# Side-chain replacements in a minibinder against UPF0235 protein GR183_08845

The target was UPF0235 protein GR183_08845 from Stappia sediminis.

Target sequence: MVVTISSACPWQETGDGLRLFLRVTPKAAKDGIDGIKTLDDGRKVVLVRVRAIPDKGAANKAVCTVVAKALGVAKSSVALESGSTSRFKTLRIDGDAQQIAASLTALAGSC

Starting minibinder: HISLSDFSPEEIKALRRFGYWFIWMLEGEDEEEFERDFREMREYYPNEGPEALQQIYEFIKNLSPEERKQLFELIEKLIQ

Here is the predicted structure of the unmutated complex.
């Protein structure tokens, strides 16, 4: 078995789609995707701004909406997988993983 | 070790009501982001328990990284 060591993207392709790792900025002037940041521990995240406040339903809902709109995918294909209370969130995006990854690269930049 | 006994009843009420804000503040990158997030919270809720919120803010400022992790977990339990 060959273990591939890659400069890990802030997403992982899965069989049914893609898992996306985010860091969210609340109460921003405009919603949007700002790029990729490398955290102090080496992990990478996509930076997402939302106008919503850090409130369980508001920020989580806003993040899914912002990401779905930016990728041009159905809102129902984007779900919060983990991080409901945290500004660090993981989203599950159902669909063609390679196509979604290409869109993320165009929006947030190369890993 | 951080526990609910470190907080007054009014502070516990504020931690429960504004727990998501404090969790995001605890996950801030630096002191400047922490202070900005607190100011944003206070501006959004200008008439809500300002003394309790200020006491919690001052408490958090003096925490070690391990204590911040402990408080994060405590707040998560409070809001669930």
């Amino acid at each position: 078995m060959v273990v591939t060591i890659s400069s890990a993207c802030p997403w992982q392709e899965t069989g049914d789609g893609l898992r996306l790792f985010l860091r969210v900025t609340p109460k921003a002037a405009k919603d949007g995707i700002d790029g990729i940041k490398t955290l102090d521990d080496g992990r990478k995240v996509v930076l997402v701004r939302v106008r919503a406040i850090p409130d369980k339903g508001a920020a989580n809902k806003a993040v899914c909406t912002v990401v779905a709109k930016a990728l041009g995918v159905a809102k129902s294909s984007v779900a919060l997988e983990s991080g409901s209370t945290s500004r660090f969130k993981t989203l599950r995006i159902d669909g063609d993983a390679q196509q979604i990854a290409a869109s993320l690269t165009a929006l947030a930049g190369s890993c | 070790h951080i526990s609910l006994s470190d907080f007054s009843p009014e502070e516990i009420k504020a931690l429960r009501r504004f727990g998501y804000w404090f969790i995001w503040m605890l996950e801030g990158e630096d002191e400047e982001e922490f202070e900005r997030d607190f100011r944003e919270m206070r501006e959004y809720y200008p008439n809500e328990g300002p003394e309790a919120l200020q006491q919690i803010y001052e408490f958090i400022k003096n925490l070690s990284p391990e204590e911040r992790k402990q408080l994060f977990e405590l707040i998560e339990k409070l809001i669930q």

All structures here were modelled, so read every effect on binding as a prediction, not a measurement.

## Trial 1: I23D and Y44F

The binder's I23, in helix 1, lay against target T85 and became aspartate. Its Y44, in helix 2, rested on target K27 and I53 and became phenylalanine. All told, the variant was predicted to bind far more weakly than the start, which remained the working design.

No reliable pose emerged. A charge in place of a nonpolar contact, or the missing tyrosine hydroxyl, could have been responsible.

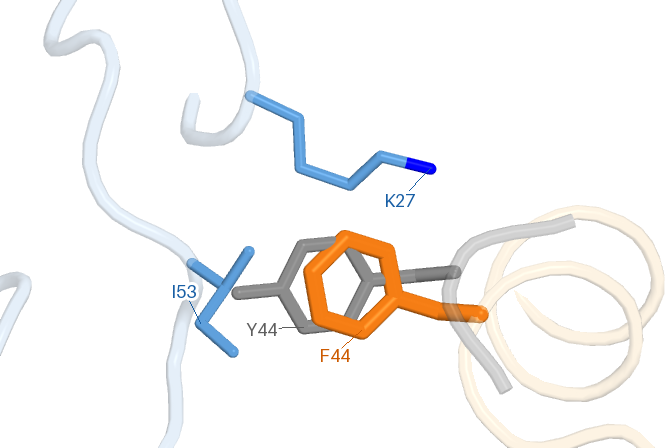
Y44F beside target K27 and I53, with the old side chain gray, the new one orange and the target's residues blue. Each close-up shows one of several predicted models, with close polar atoms joined by dashes; the discussion ignores those that don't recur across predictions.

## Trial 2: E27D

Binder E27, in helix 1, fitted against target S86, R87 and F88. It hydrogen-bonded to S86 and the R87 backbone, and through its own backbone to target R23. Shortening it to aspartate was expected to weaken the complex greatly, and the replacement was dropped.

The variant could not be placed with confidence. Aspartate keeps the charge but is one methylene shorter, which suggests that reach mattered here.

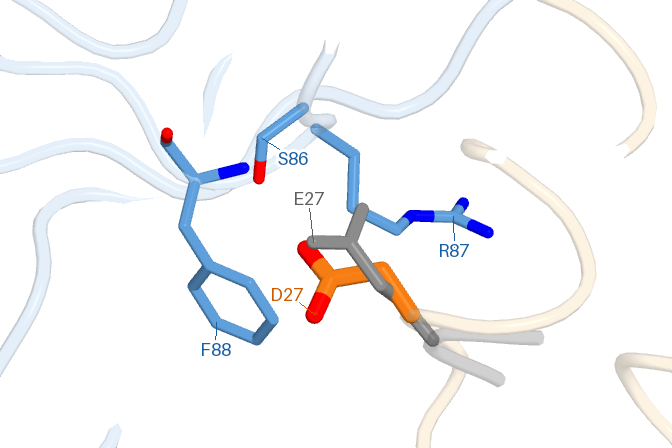
E27D, overlaid on the earlier design's pose, with target S86, R87 and F88.

## Trial 3: I23V and E29R

Valine replaced binder I23, next to target T85. Arginine replaced the binder's loop residue E29, which touched target R23 and formed a salt bridge with target K37. Predicted binding worsened sharply, and neither replacement was kept.

The bound arrangement was uncertain. Arginine may have been repelled by the basic neighbors that suited glutamate, although the smaller valine could also have contributed.

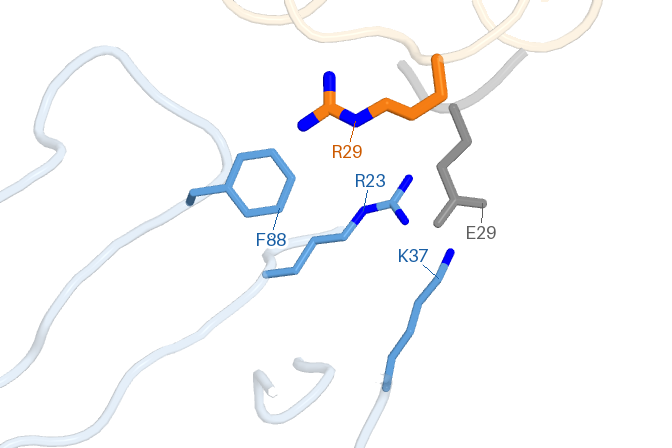
E29R with target R23, K37 and F88.

## Trial 4: Y20K

Binder Y20, in helix 1, spread across target P54, D55, K56 and T85. With lysine there, modelled binding was weaker than that of the working design, so tyrosine stayed.

There was no dependable pose to inspect. Lysine could in principle pair with target D55, but a flexible charged chain was probably a poor substitute for a broad ring.

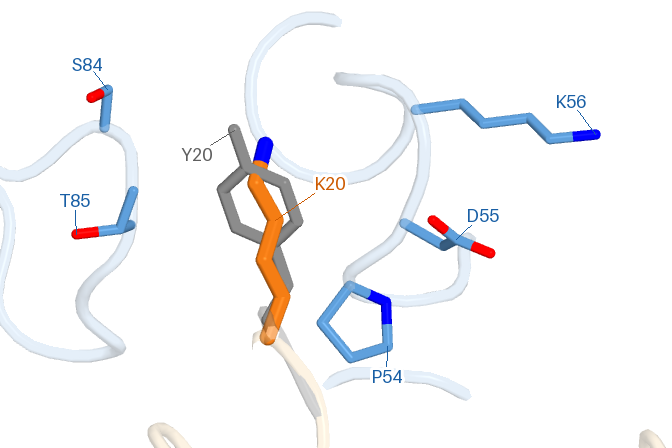
Y20K with target P54, D55, K56, S84 and T85.

## Trial 5: E40G

Glycine replaced binder E40, a helix 2 residue that leaned on target K27 and formed a salt bridge with it. Overall, the variant was predicted to bind far more strongly, and it became the working design.

G40 only grazed target K27, and binder E29 stopped packing against target R23. These losses do not explain the gain, especially as glycine usually destabilizes a helix. A salt bridge visible in a model is not necessarily a net benefit.

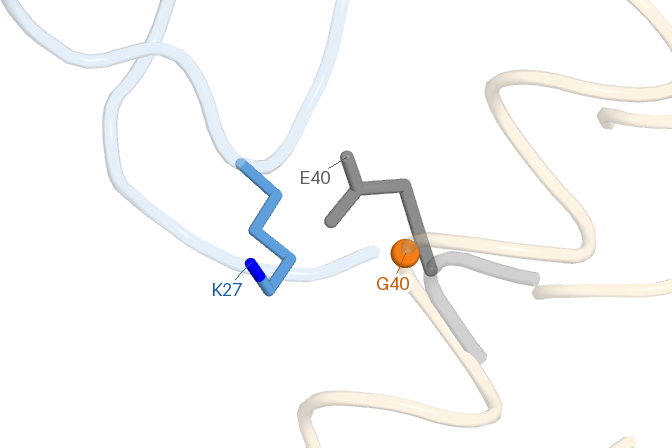
E40G beside target K27.

## Trial 6: D37L

Binder D37, in helix 2, formed a salt bridge with target R87. Replacing it with leucine was expected to weaken the complex substantially, so aspartate was retained.

L37 packed against target P26 instead. Binder E29 gained a salt bridge to target R23, but binder E33 lost its own, and binder E27 lost its backbone hydrogen bond to that arginine. Binder Y20 also came off target P54. The new nonpolar contact apparently could not make up for the disturbed network around the target's arginines.

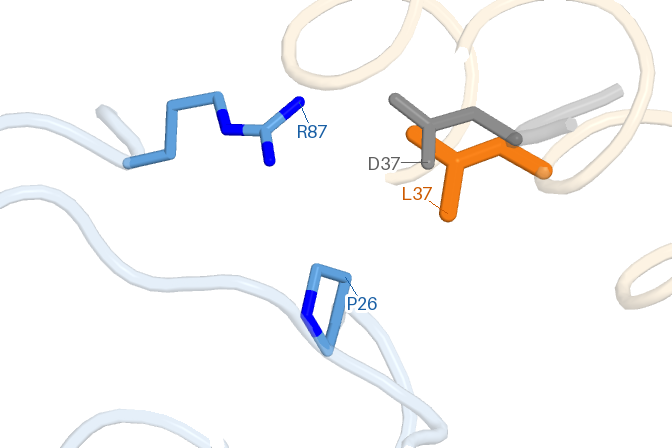
D37L with target P26 and R87.

## Trial 7: I23N

Binder I23, the helix 1 residue resting on target T85, became the polar asparagine. As a consequence, computed binding fell steeply, and the working design was left alone.

N23 hardly reached T85. Binder F72 gained contact with target S86, while binder W24 lost its hydrogen bond to the T85 backbone. In this design, isoleucine may have helped hold the neighboring tryptophan in position for that bond.

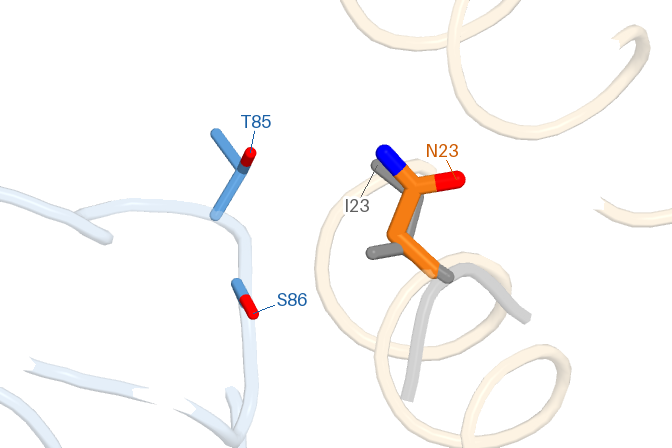
I23N with target T85 and S86.

## Trial 8: Y20I and E76Q

Isoleucine replaced binder Y20, which covered target P54, D55, K56 and T85. Glutamine replaced binder E76 in helix 4, which hydrogen-bonded to T85. Predicted binding was on par with that of the working design, and the pair was not carried forward.

I20 kept contact with only P54 and T85, and Q76 had no lasting partner. Elsewhere, binder R17 formed a salt bridge with target D55, and binder Y45 hydrogen-bonded to D55 and packed against target I53. These gains may have offset the losses.

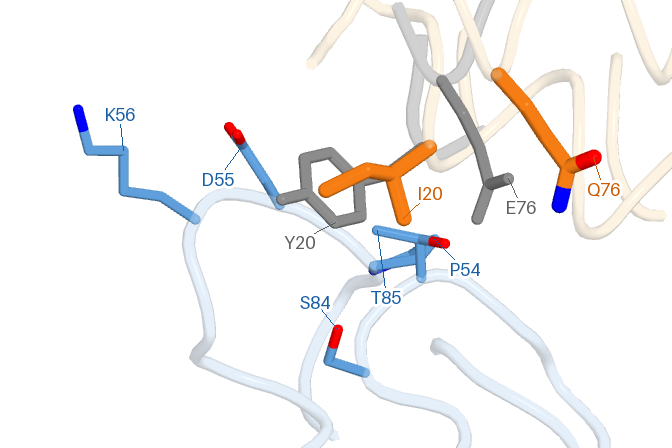
Y20I and E76Q with target P54, D55, K56, S84 and T85.

## Trial 9: N62A

Alanine replaced binder N62, in helix 3, which had no persistent contact with the target. On balance, the variant was predicted to bind more weakly and was set aside.

A62 did not engage the target either, so the contacts offer no explanation. An indirect effect on the binder's fold is possible.

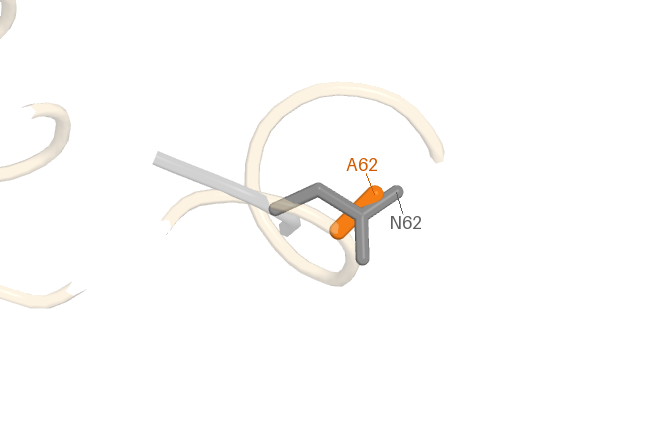
N62A, with no target residue near enough to draw.

## Trial 10: Y20R

The ring of binder Y20, lying over target P54, D55, K56 and T85, gave way to arginine. This was expected to weaken the complex severely, and it was not adopted.

As with lysine, no trustworthy pose was found. Both basic residues fared poorly, whereas isoleucine was tolerated alongside E76Q. The position therefore seemed to prefer uncharged packing, perhaps partly because of the positive charge on target K56.

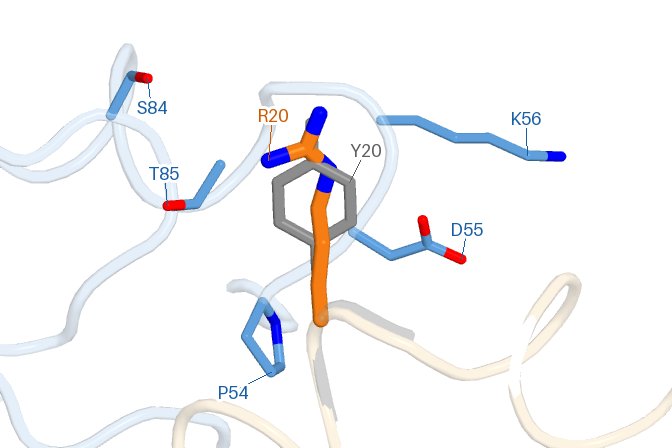
Y20R with target P54, D55, K56, S84 and T85.

## Trial 11: E29A and Y44F

Alanine replaced the binder's loop residue E29, which lay against target K37 in a salt bridge. Phenylalanine replaced binder Y44, which contacted target K27 and I53. Predicted binding worsened, and both replacements were discarded.

A29 merely brushed target R23 and K37, while F44 preserved the ring's packing. The lost salt bridge is thus the likelier cause, though neither replacement was tested alone.

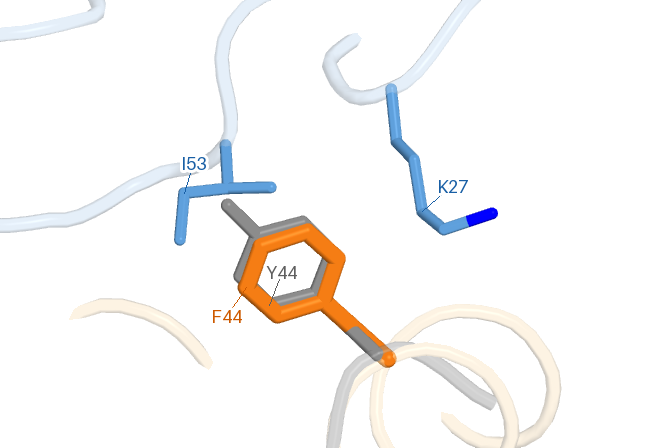
Y44F with target K27 and I53.

## Trial 12: E58D

Binder E58, in helix 3, made no consistent target contact and was shortened to aspartate. The variant's modelled binding roughly matched that of the working design, which kept its glutamate.

D58 likewise had no steady partner on the target. Preserving the charge at a position outside the interface probably disturbed little.

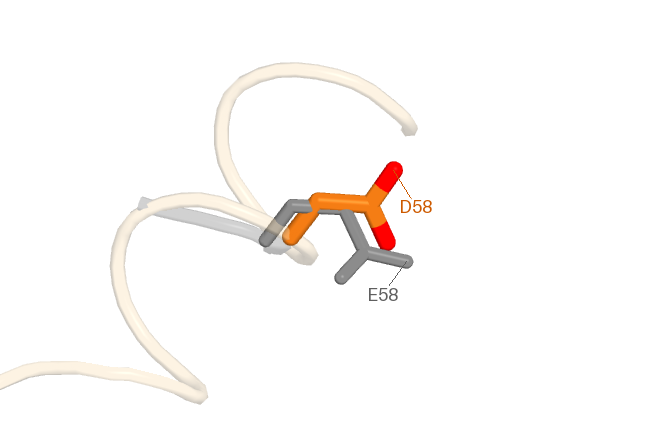
E58D, with no target residue close enough to show.

## Trial 13: E76Y

Tyrosine replaced binder E76, which reached from helix 4 to hydrogen-bond with target T85. All told, the variant was predicted to bind much more weakly, and glutamate remained.

The model gave no convincing placement. Glutamine had lost the same hydrogen bond without an overall penalty when paired with Y20I, so the ring's bulk may have mattered more than the missing bond.

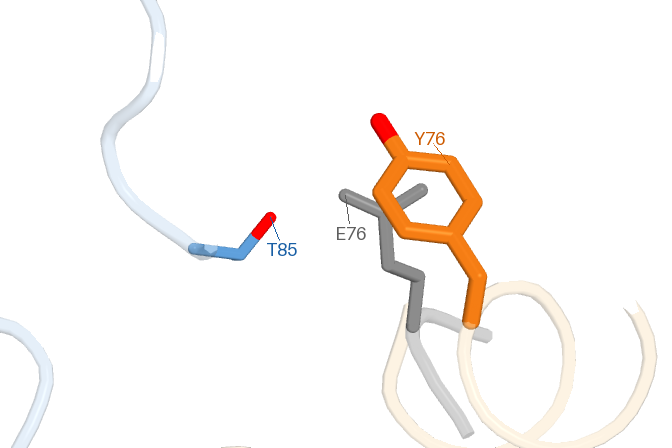
E76Y beside target T85.

## Trial 14: W24Y and E73A

Binder W24, in helix 1, became tyrosine, and binder E73, a helix 4 residue without stable target contact, became alanine. The tryptophan had nestled among target V24, P26, P54, A59, S86, R87 and K89, hydrogen-bonding to the target's T85 backbone and, through its own backbone, to R87. Together, the replacements were expected to strengthen the complex, and both joined E40G in the working design.

Y24 gave up the T85 bond and the packing against A59 and K89, but kept the other contacts and gained a hydrogen bond to K89. A smaller ring tipped with a hydroxyl plausibly suited a pocket containing a lysine. A73 formed no lasting contact, yet alanine favors helices and may share the credit.

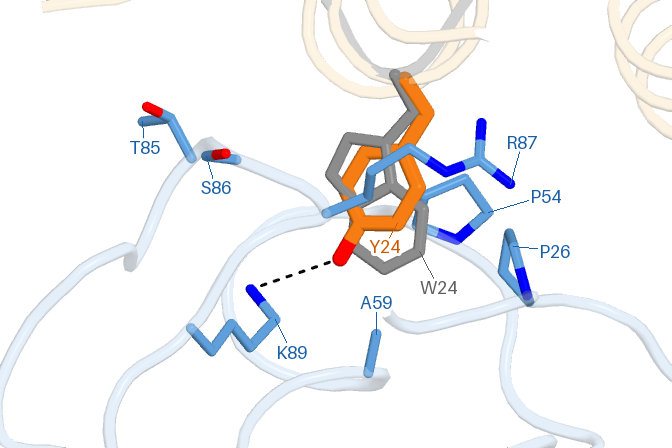
W24Y with target P26, P54, A59, T85, S86, R87 and K89.

## Trial 15: E27R and R36A

Arginine replaced binder E27, which hydrogen-bonded with target R23, S86 and R87 and touched target F88. Alanine replaced binder R36 in helix 2, then without a steady target partner. Computed binding deteriorated greatly, and the pair was rejected.

No pose was well supported. A positive charge near the target's arginines was the likely problem, consistent with this position's sensitivity to aspartate, but a contribution from R36A cannot be excluded.

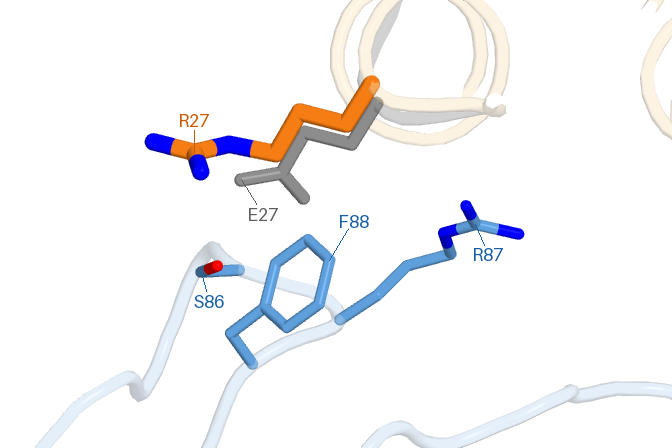
E27R with target S86, R87 and F88.

## Trial 16: G28A

Binder G28, in the loop after helix 1, made only glancing contact with target R23 and R87. With alanine there, predicted binding was stronger than that of the working design, and G28A was carried forward.

A28 still only skimmed those arginines, but binder E33 now packed against target R87. Alanine restricts the backbone more than glycine does, so it may have steadied the loop and the adjoining helix 2.

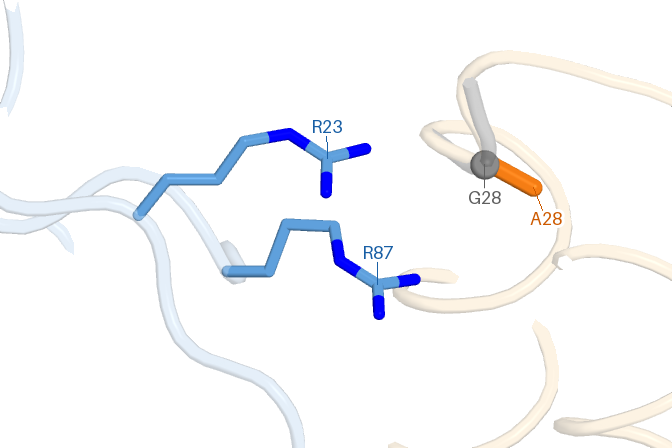
G28A with target R23 and R87.

## Trial 17: M25L

Leucine replaced binder M25, a helix 1 residue that scarcely met target R87. In sum, the variant was predicted to bind about as strongly as before, and methionine stayed.

L25 was similarly marginal to the interface, and binder E33 lost its packing against R87. That contact by itself therefore seemed not to be decisive.

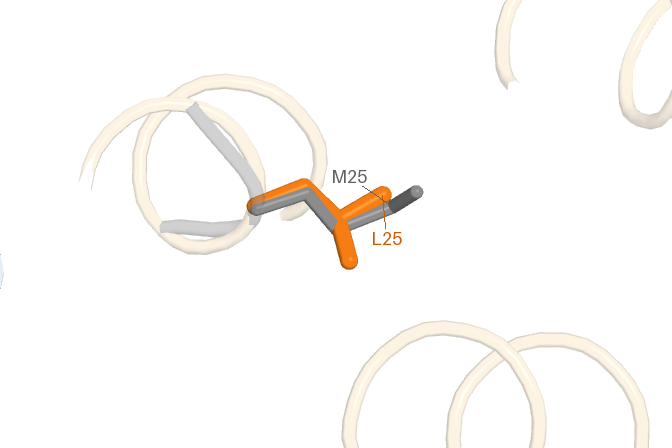
M25L, with no target residue within drawing distance.

## Trial 18: I23N

Binder I23, still against target T85, was again replaced with asparagine, now in a design carrying W24Y, E73A and G28A. The replacement was expected to leave the complex's strength about unchanged, and it was not kept.

N23 again made little contact with T85, but without the large penalty of trial 7. There, binder W24 had lost its bond to the T85 backbone, whereas Y24 bonded to target K89 and had no such bond to lose. This could explain the tolerance, although the other intervening replacements may also have mattered.

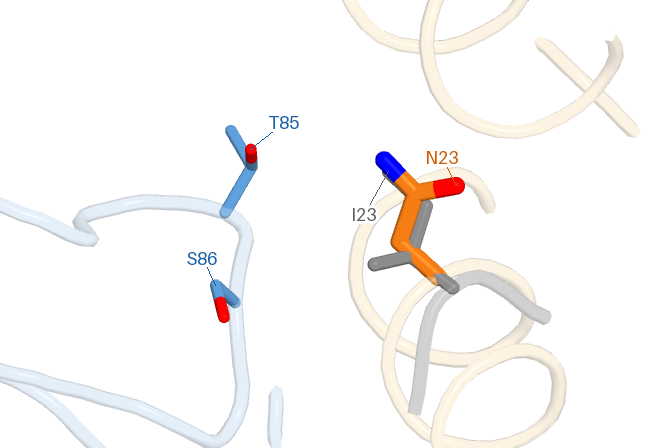
I23N beside target T85 and S86.

## The final design and what the target wants

The best design combined W24Y, G28A, E40G and E73A. It was predicted to bind far better than the start, with a confidently modelled interface.

Final sequence: HISLSDFSPEEIKALRRFGYWFIYMLEAEDEEEFERDFRGMREYYPNEGPEALQQIYEFIKNLSPEERKQLFALIEKLIQ

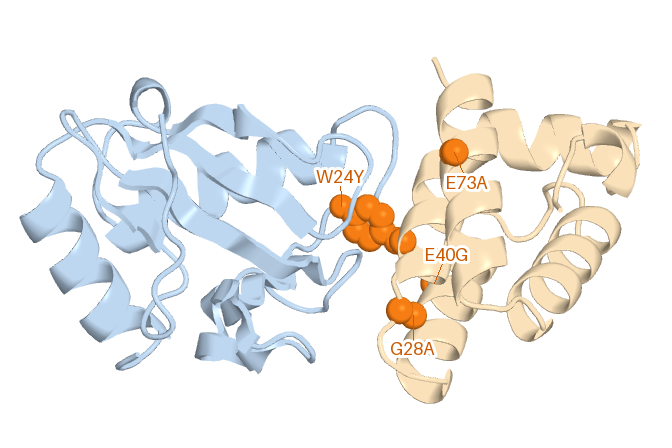
The whole final complex, with the target pale blue, the binder pale orange and the side chains that differ from the start as orange spheres.

The predictions favored an aromatic face on binder helix 1. Y24, introduced together with E73A, sat among target V24, P26, P54, S86 and R87 and hydrogen-bonded to target K89. Binder Y20 covered target P54 through K56, and the untested binder W21 lay on target I53 and P54. Position 20 appeared to need an uncharged packing residue. Isoleucine was the safer choice at binder position 23, though its importance depended on the surrounding sequence.

The models also favored acidic side chains facing target R23, K37 and R87. The clearest evidence was for glutamate at binder position 27 and aspartate at 37, with binder E29 and E33 supplying further salt bridges and alanine preferred to glycine at 28. Binder position 40 did better as glycine than as glutamate, and in the final model target K27 paired with binder E43. Binder Y44 rested on target K27 and I53, while binder R36, Y45 and E76 hydrogen-bonded to the target's P26 backbone, D55 and T85, respectively.

On the binder, the predictions argued against a basic residue at 20, a shorter acid at 27, leucine at 37, alanine at 62 and tyrosine at 76. With less certainty, since the replacements came in pairs, they also favored keeping aspartate out of position 23 and preserving the negative charges at 27 and 29.